Engineer: This site mixes greasy side chains with acidic ones, so a binder has to cover the first without stranding the second away from water. The target is a PAS domain-containing protein from Rhizobiaceae, possibly just one domain of it, and the binder is a nanobody, numbered sequentially rather than by an antibody scheme.

Target: MNDKMQAPTDFLDQATINLLSEFCIVDHWSANLANAMLKIGHRARTLHGLPEDRTAFGLLELVRCYDDSIHDKIIKLFEHAAFESRPFNFSAAIKQPSDDHRIVHCFGAYRSLEDQSDGEELYGVFLFSRGTYGHL

Starting nanobody: QVQLQESGGGLVQAGGSLRLSCAASGTLSSIYYSGWYRQAPGKQREWVAGIWSNGRTRYADFVKGRFTISRDNAKNTVFLQMNSLKPEDTAVYYCNRAESYFLQAEGPWGKGTQVTVSS

Predicted structure:
């Protein structure tokens, strides 16, 4: 049995990546399973309304950026990823003081860091729509 | 409210063993996760080991199979068996029992139990 899978056609040339960047913001996150803290990229912190003066957050700080109805689901997704090694995704509306809703998509997975003393982490991306440009 | 009480710490010579206990009392909600942490003076608290409700366990790399976490459901108690202790294991050891591993920062935390390993 082959234990290596060829990736589907996930190769994207630079022109296609540039097109996606016109309409999407993608930023990274990781969670060190040694201390249960999330490191969140700068653009994702800004768009969530998280403090800009640090890079590490507890999961509850992140989920409080979203409507209360989805909090328990997100917490369980992270728990299952950490101890069942299951990839996950969710979509949520970020609370905003403005009229505009901002939808985030979060994707996460487990990996082992063989060369690092910590050994294990969750990692993933946040994906945001840039919304409409000023002229529709 | 959940109150946690760690016990079993003390002074031990290098190479020795200690068994820590964490008893929970008060209002016990759904606890999926129990873990042990330690904090040496001037250092950040660090995760040592965890046990989940399905019995799965995980350990920090620095324990190298020297420590074992276990649970006694009848006593509502979680244990940390520490063998082959080294002076670098000297710290206050805390337990945390929570609905999720990712909610540990919210507590509750015990008062801790001092472990001192002399050479």
């Amino acid at each position: 049995m082959n234990d290596k899978m060829q990736a589907p056609t996930d190769f994207l040339d630079q022109a296609t990546i540039n097109l996606l960047s016109e309409f999407c913001i993608v930023d990274h996150w990781s969670a060190n399973l040694a201390n249960a803290m999330l490191k969140i990229g700068h653009r994702a912190r800004t768009l969530h309304g998280l403090p800009e003066d640090r890079t590490a957050f507890g999961l509850l700080e992140l989920v409080r950026c979203y409507d209360d109805s989805i909090h328990d689901k997100i917490i369980k997704l992270f728990e299952h990823a950490a101890f069942e090694s299951r990839p996950f995704n969710f979509s949520a509306a970020i609370k905003q003081p403005s009229d505009d809703h901002r939808i985030v998509h979060c994707f996460g997975a487990y990996r082992s860091l063989e060369d690092q003393s910590d050994g294990e982490e969750l990692y993933g991306v946040f994906l945001f729509s840039r919304g409409t440009y000023g002229h529709l | 409210q959940v109150q946690l009480q760690e016990s079993g710490g003390g002074l031990v010579q290098a190479g020795g063993s200690l068994r820590l206990s964490c008893a929970a009392s008060g209002t016990l909600s759904s606890i999926y996760y129990s873990g042990w942490y330690r904090q040496a003076p001037g250092k950040q608290r660090e995760w040592v080991a965890g046990i989940w409700s399905n019995g799965r366990t995980r350990y920090a790399d620095f324990v190298k199979g020297r420590f074992t976490i276990s649970r006694d459901n009848a006593k509502n108690t979680v244990f940390l068996q520490m063998n082959s202790l080294k002076p670098e294991d000297t710290a206050v050891y805390y337990c945390n029992r929570a609905e999720s591993y990712f909610l540990q920062a919210e507590g509750p935390w015990g008062k801790g139990t001092q472990v001192t390993v002399s050479s």

Analyst: Every structure and effect on binding here is computed, not measured. The starting design has no reliable pose on the target, and each variant is compared with the running best.

Engineer: Take Y to H at position 33 in CDR1, R to F at 56 in CDR2, and Y to F at 101 and Q to M at 104 in CDR3.

Analyst: The predicted effect is negative. Neither design docks convincingly, so contacts cannot say why.

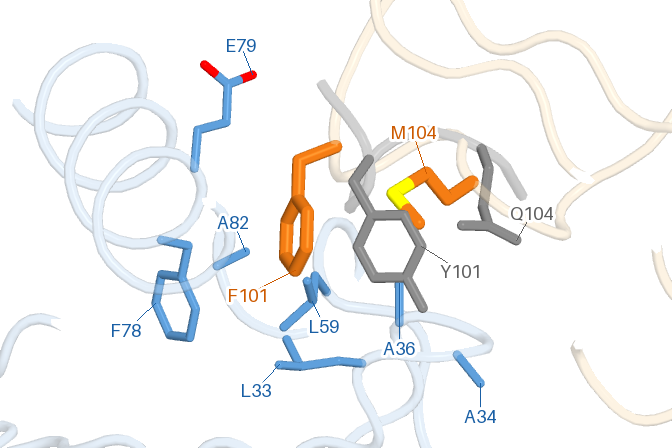
The swaps at 101 and 104 near target L33, A34 and E79, with old side chains gray, new ones orange and target residues blue. In every panel, a dashed line is a polar contact in that particular model; the text goes by what most predictions agree on, which may be fewer bonds.

Engineer: What about W to F at position 52, in CDR2?

Analyst: Computed binding goes down. The ring is smaller, but with the pose still uncertain, the cause is unclear.

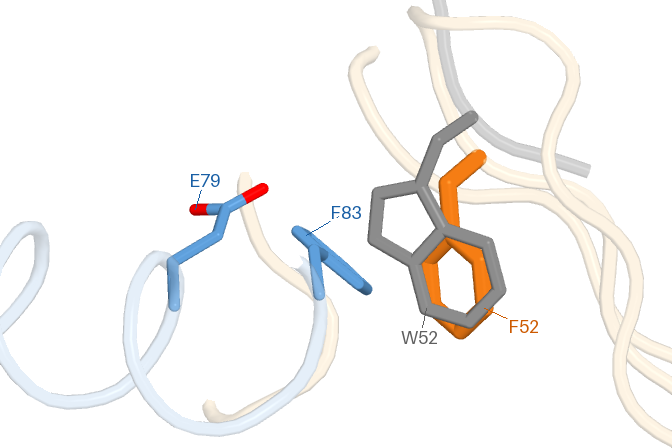
W to F at 52, with target E79 and F83.

Engineer: And W to R at position 52, with R to N at 58, also in CDR2?

Analyst: That variant is less likely to bind, by the model, and again has no dependable pose. The start remains the running best.

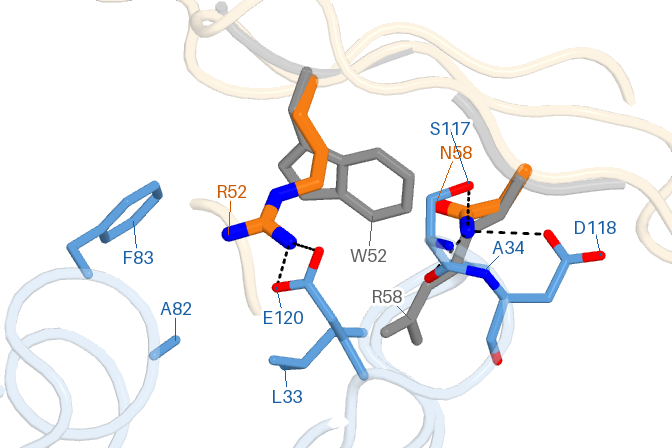
The swaps at 52 and 58, with target A34, F83 and E120.

Engineer: Suppose R to N at position 58 comes with three CDR3 swaps: S to Q at 100, Y to F at 101 and Q to R at 104.

Analyst: These are predicted to stabilize the complex, and all carry forward. A credible pose appears. The binder's N58 hydrogen-bonds to target E120, and its Q100 grazes target E79. Its F101 rests on target L33 and makes a backbone hydrogen bond with E79, while its R104 lies against target N35 and hydrogen-bonds to the backbone of A34. No single swap can take the credit.

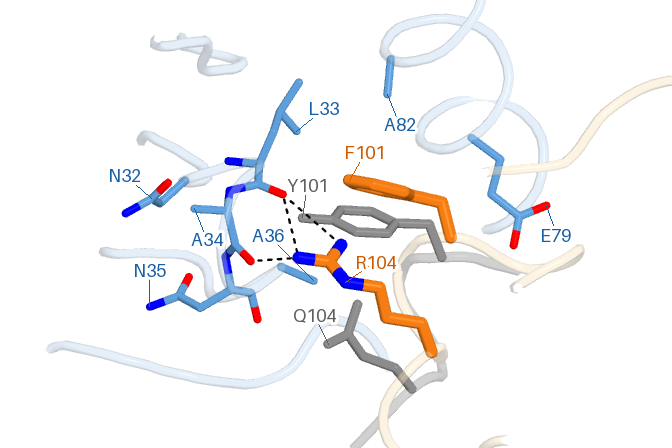
The swaps at 101 and 104, with target L33, A34, N35 and E79.

Engineer: What does Y to K at position 32, in CDR1, do?

Analyst: Computed binding goes up, so the lysine stays. The tyrosine had no stable contact, whereas the lysine brushes target F83, and the binder's F102 gains packing on target L38. The benefit may be indirect, through better seating of CDR3.

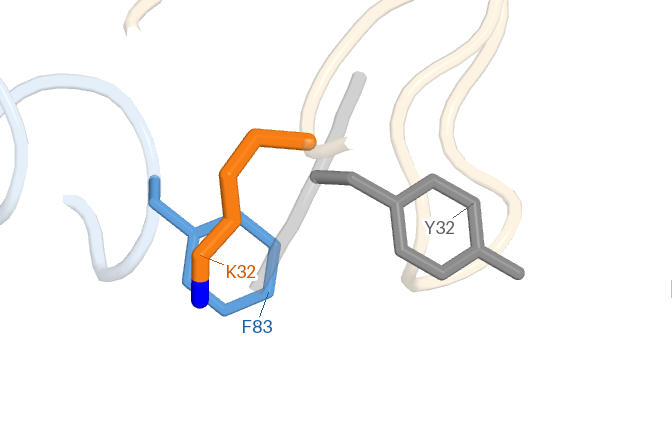
Y to K at 32, with target F83.

Engineer: And L to I at position 28, in the same loop?

Analyst: Computed binding is essentially unchanged. Neither isomer keeps in touch with the target, so the running best retains leucine.

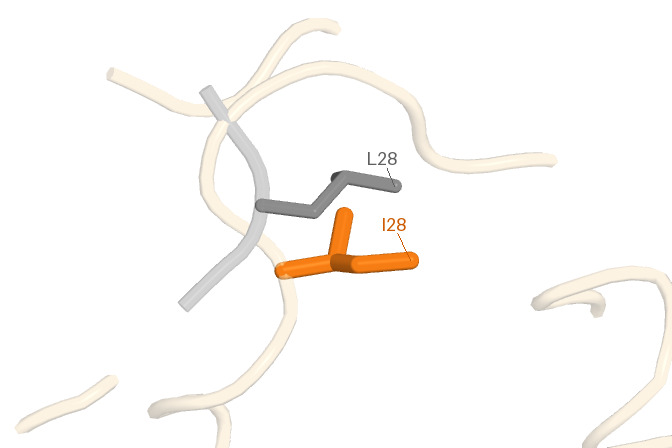
L to I at 28, with no target residue near enough to draw.

Engineer: Consider Y to P at position 33, S to T at 53 in CDR2, L to N at 103 in CDR3 and R to K at 104.

Analyst: The predicted effect is strongly negative, and the pose becomes unreliable. The binder's Y33 and S53 made only glancing contacts, but its L103 sat on target L60 and I75, and its R104 bonded to target backbone. Polar asparagine would suit that greasy patch poorly, and proline could distort CDR1, though the causes cannot be separated.

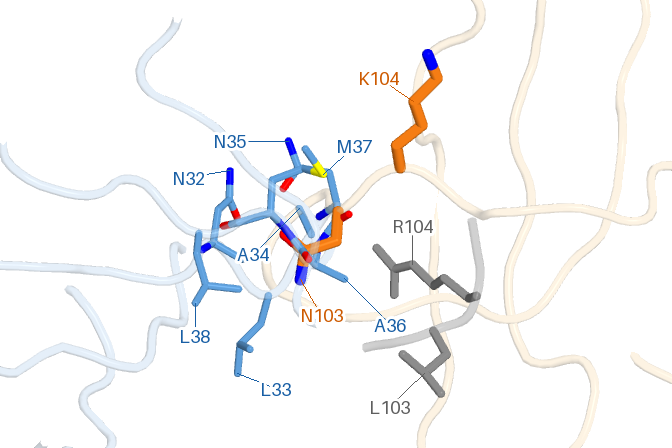
The swaps at 103 and 104, with target A34, N35 and L38.

Engineer: What about W to R at position 52, this time alone?

Analyst: By the model, this variant is more likely to bind, and it becomes the running best. Tryptophan lay on target A82 and F83. Arginine still covers F83 and adds a salt bridge to target E120, while the binder's K32 pairs with target E79. That apparently outweighs hydrogen bonds lost by the binder's R56 and N58. The same swap was in a losing variant earlier, so its value seems to depend on the surrounding sequence.

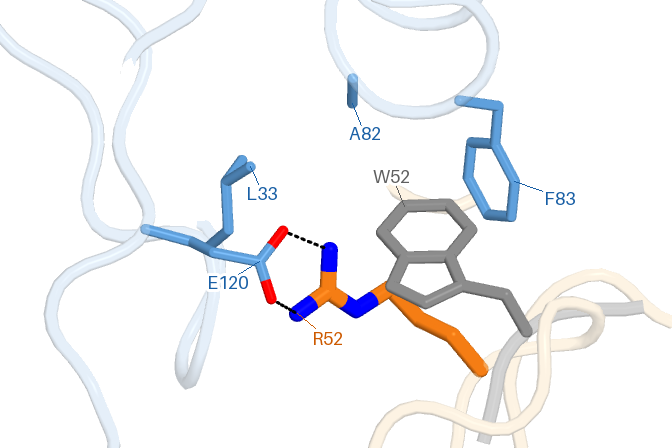
W to R at 52, with target A82, F83 and E120.

Engineer: In CDR3, take F to L at position 101 and F to Y at 102.

Analyst: Computed binding falls sharply. Leucine keeps target F83 but loses L33. Tyrosine occupies much the same hydrophobic pocket as phenylalanine, among target L33, A36, L59, F78 and L122, but brings a hydroxyl that may be costly to bury. The binder's K32 also loses its salt bridge. Either swap could be responsible.

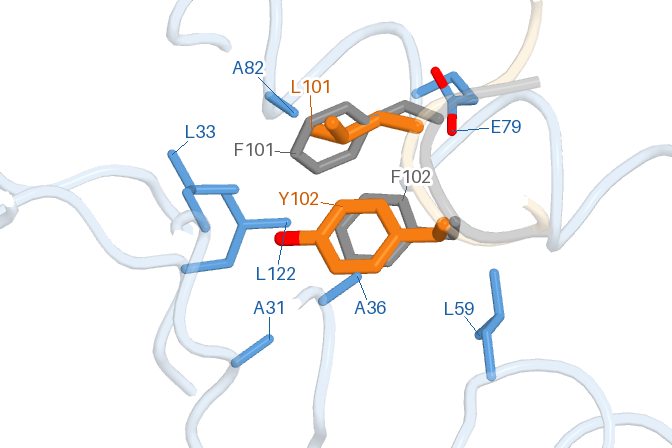
The swaps at 101 and 102, with target L33, A36, L59 and L122.

Engineer: How about R to I at position 56, N to F at 58, E to Q at 99 in CDR3 and L to W at 103?

Analyst: They are predicted to destabilize the complex greatly, leaving no trustworthy pose. Isoleucine cannot reproduce the salt bridge from the binder's R56 to target E120, and the large rings may crowd target A34, L60 and I75. Those are only plausible contributors.

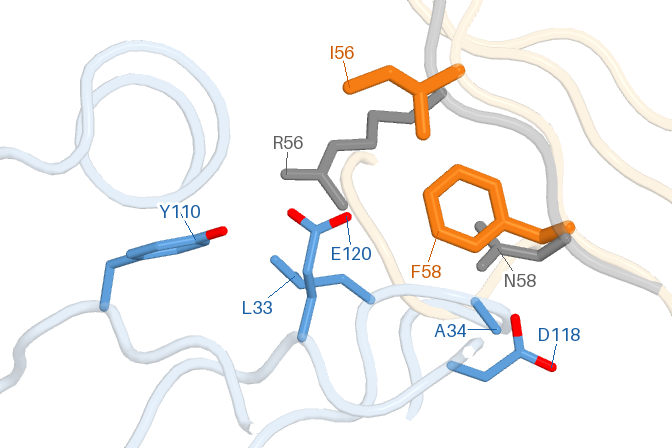
The swaps at 56 and 58, with target A34, D118 and E120.

Engineer: And K to H at position 32, R to T at 56, Y to W at 59 in CDR2 and L to I at 103?

Analyst: This variant is far less likely to bind, by the model, and its placement is uncertain. It removes the positive charges that paired with target E79 and E120, which may matter, but it also reshapes the side chain covering target L60 and I75. The binder's Y59 had no lasting contact.

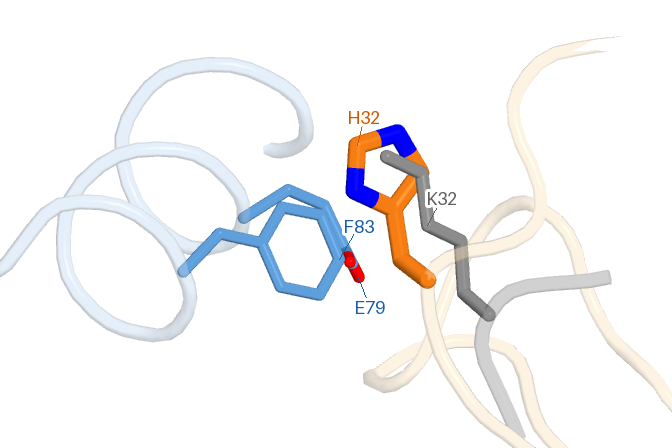
K to H at 32, with target E79 and F83.

Engineer: What happens with Q to S at position 100 and R to Q at 104?

Analyst: The predicted effect is about neutral, so neither is kept. Serine gains a hydrogen bond to target E79, while glutamine gives up arginine's bond to the backbone of target A34, and the binder's K32 loses its salt bridge. Gains and losses seem to cancel.

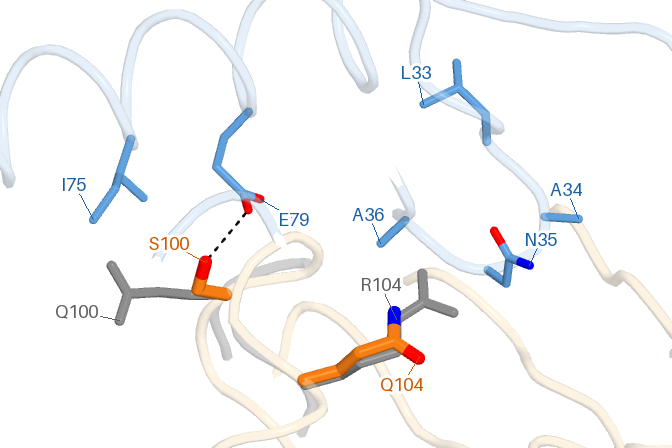
The swaps at 100 and 104, with target A34, N35 and E79.

Engineer: Take N to D at position 54, in CDR2.

Analyst: That is predicted to stabilize the complex, and it carries forward. Asparagine only skimmed target F83, whereas aspartate sits against it, and the binder's R52 gains a hydrogen bond to the backbone of target A82. The new charge has no salt bridge to the target, so it may work by settling the loop.

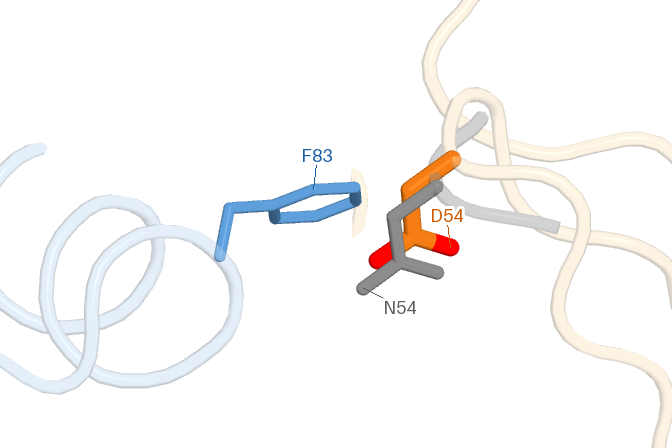
N to D at 54, with target F83.

Engineer: What about T to I at position 57 in CDR2, with A to E at 105 in CDR3?

Analyst: Computed binding goes up, and both join the running best. Neither position holds a steady contact before or after. Elsewhere, the binder's F101 gains target A36 and a backbone hydrogen bond with E79, and its F102 reaches target A31, while its K32 and R52 lose their salt bridges. Closer CDR3 packing may be worth more than those charge pairs.

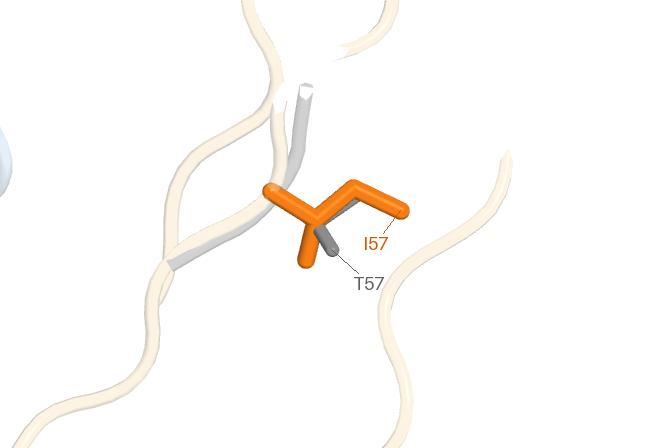
T to I at 57, with no target residue near enough to draw.

Engineer: Consider S to R at position 53, D to G at 54, R to G at 56 and Q to N at 100.

Analyst: The predicted effect is heavily negative. The glycines give up packing on target F83 and the salt bridge to target E120, and may loosen CDR2. The new arginine only grazes F83. The binder's N100 now lies against target E79 and its R52 pairs with E120 again, apparently without making up the loss.

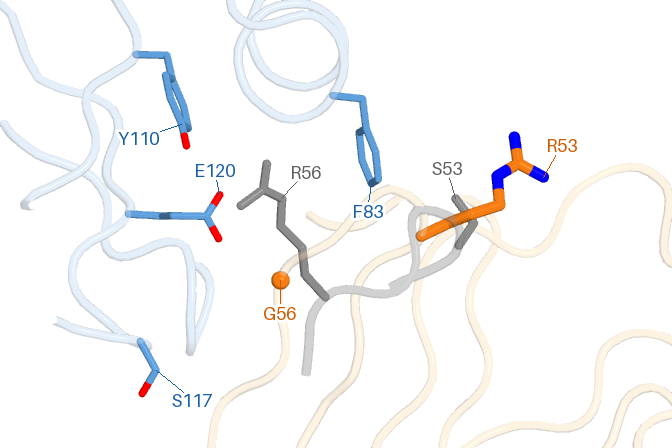
The swaps at 53 and 56, with target F83 and E120.

Engineer: And R to Y at position 56 by itself?

Analyst: It is predicted to destabilize the complex. Tyrosine still lies against target E120 and adds a hydrogen bond to the backbone of target S117, but the salt bridge is gone. That suggests the positive charge matters here, consistent with the losses in every other variant that replaced this arginine.

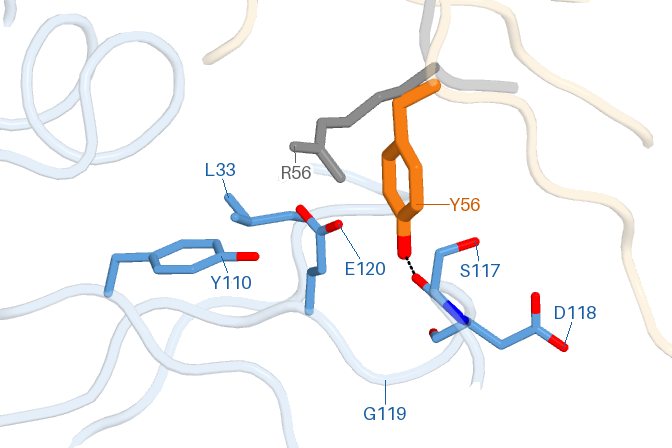
R to Y at 56, with target S117 and E120.

Engineer: What does N to Q at position 58 do?

Analyst: Computed binding goes down. The longer amide stays on target A34 and reaches the backbone of S117, and the binder's K32 regains its salt bridge. However, the binder's F101 loses target A36 and its bond with E79, and its F102 loses target A31. The extra length may nudge CDR3 out of its seat.

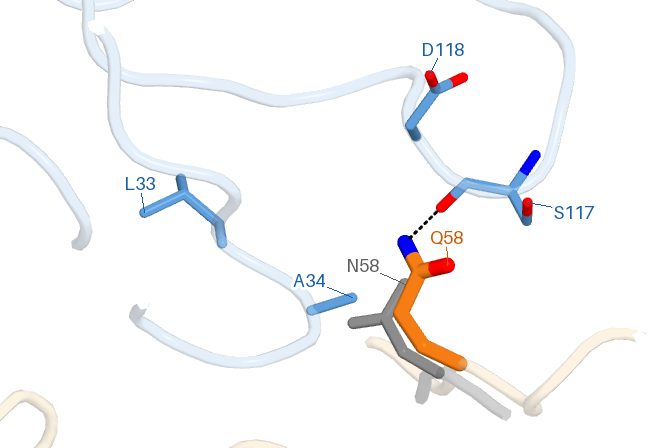
N to Q at 58, with target A34 and S117.

Engineer: And F to L at position 101, with L to F at 103?

Analyst: By the model, that variant is much less likely to bind. Leucine at 101 loses target L33 and A36. Phenylalanine at 103 adds target L59 to L60 and I75, but the binder's W47, F102 and R104 each give up a contact. Both variants with leucine at 101 lose L33 and fare badly, though neither isolates that swap.

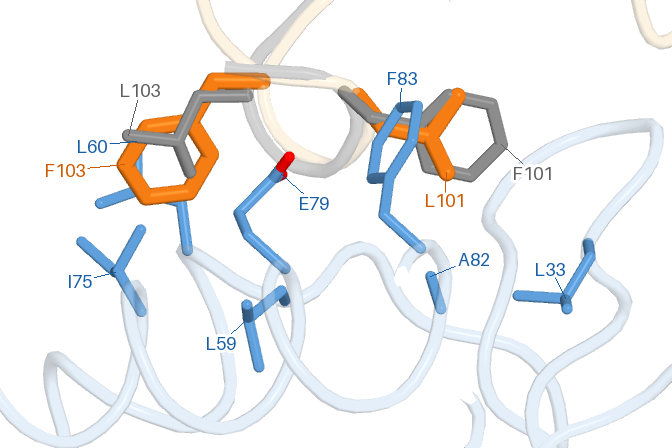
The swaps at 101 and 103, with target L33, L59, L60 and I75.

Engineer: Which design comes out best overall?

Analyst: The running best that took on I57 and E105. It has a well-defined modelled interface and far better predicted binding than the start.

Its sequence: QVQLQESGGGLVQAGGSLRLSCAASGTLSSIKYSGWYRQAPGKQREWVAGIRSDGRINYADFVKGRFTISRDNAKNTVFLQMNSLKPEDTAVYYCNRAEQFFLREEGPWGKGTQVTVSS

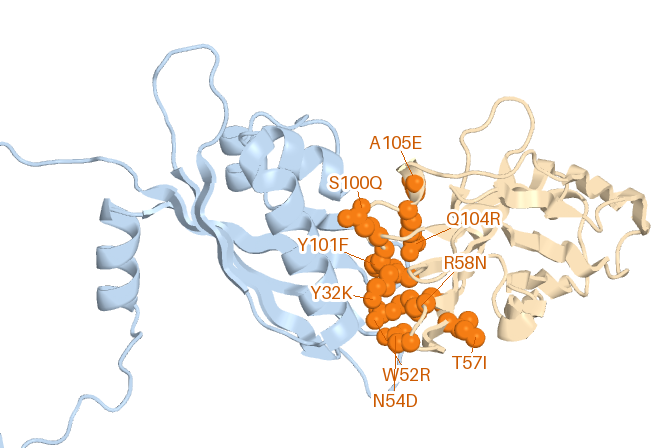
The whole final complex, with the target pale blue, the binder pale orange and side chains that differ from the start as orange spheres.

Engineer: So what does this target want from a binder?

Analyst: The predictions favor a hydrophobic CDR3 tip: F101 across target L33, A36 and F83, F102 in the pocket lined by target L38, L59, F78 and L122, and L103 on target L60 and I75. Both phenylalanines also make backbone hydrogen bonds with target E79. Beside them, the binder's R104 bonds to the backbone of target A34 and N35, although its replacement is tolerated in one paired swap.

Around that core, they favor the binder's K32, R52 and D54 against target F83, a positive R56 facing target E120, and a short amide at 58 beside target A34. The framework contributes too, with W47 on target A34 and N35, and K64 paired with target D118.

They disfavor removing the charge at 56, lengthening 58 and, on evidence from combined swaps only, changing the size or polarity of 101 to 103. An added hydrogen bond or salt bridge appears to be a poor trade when it costs CDR3 its packing.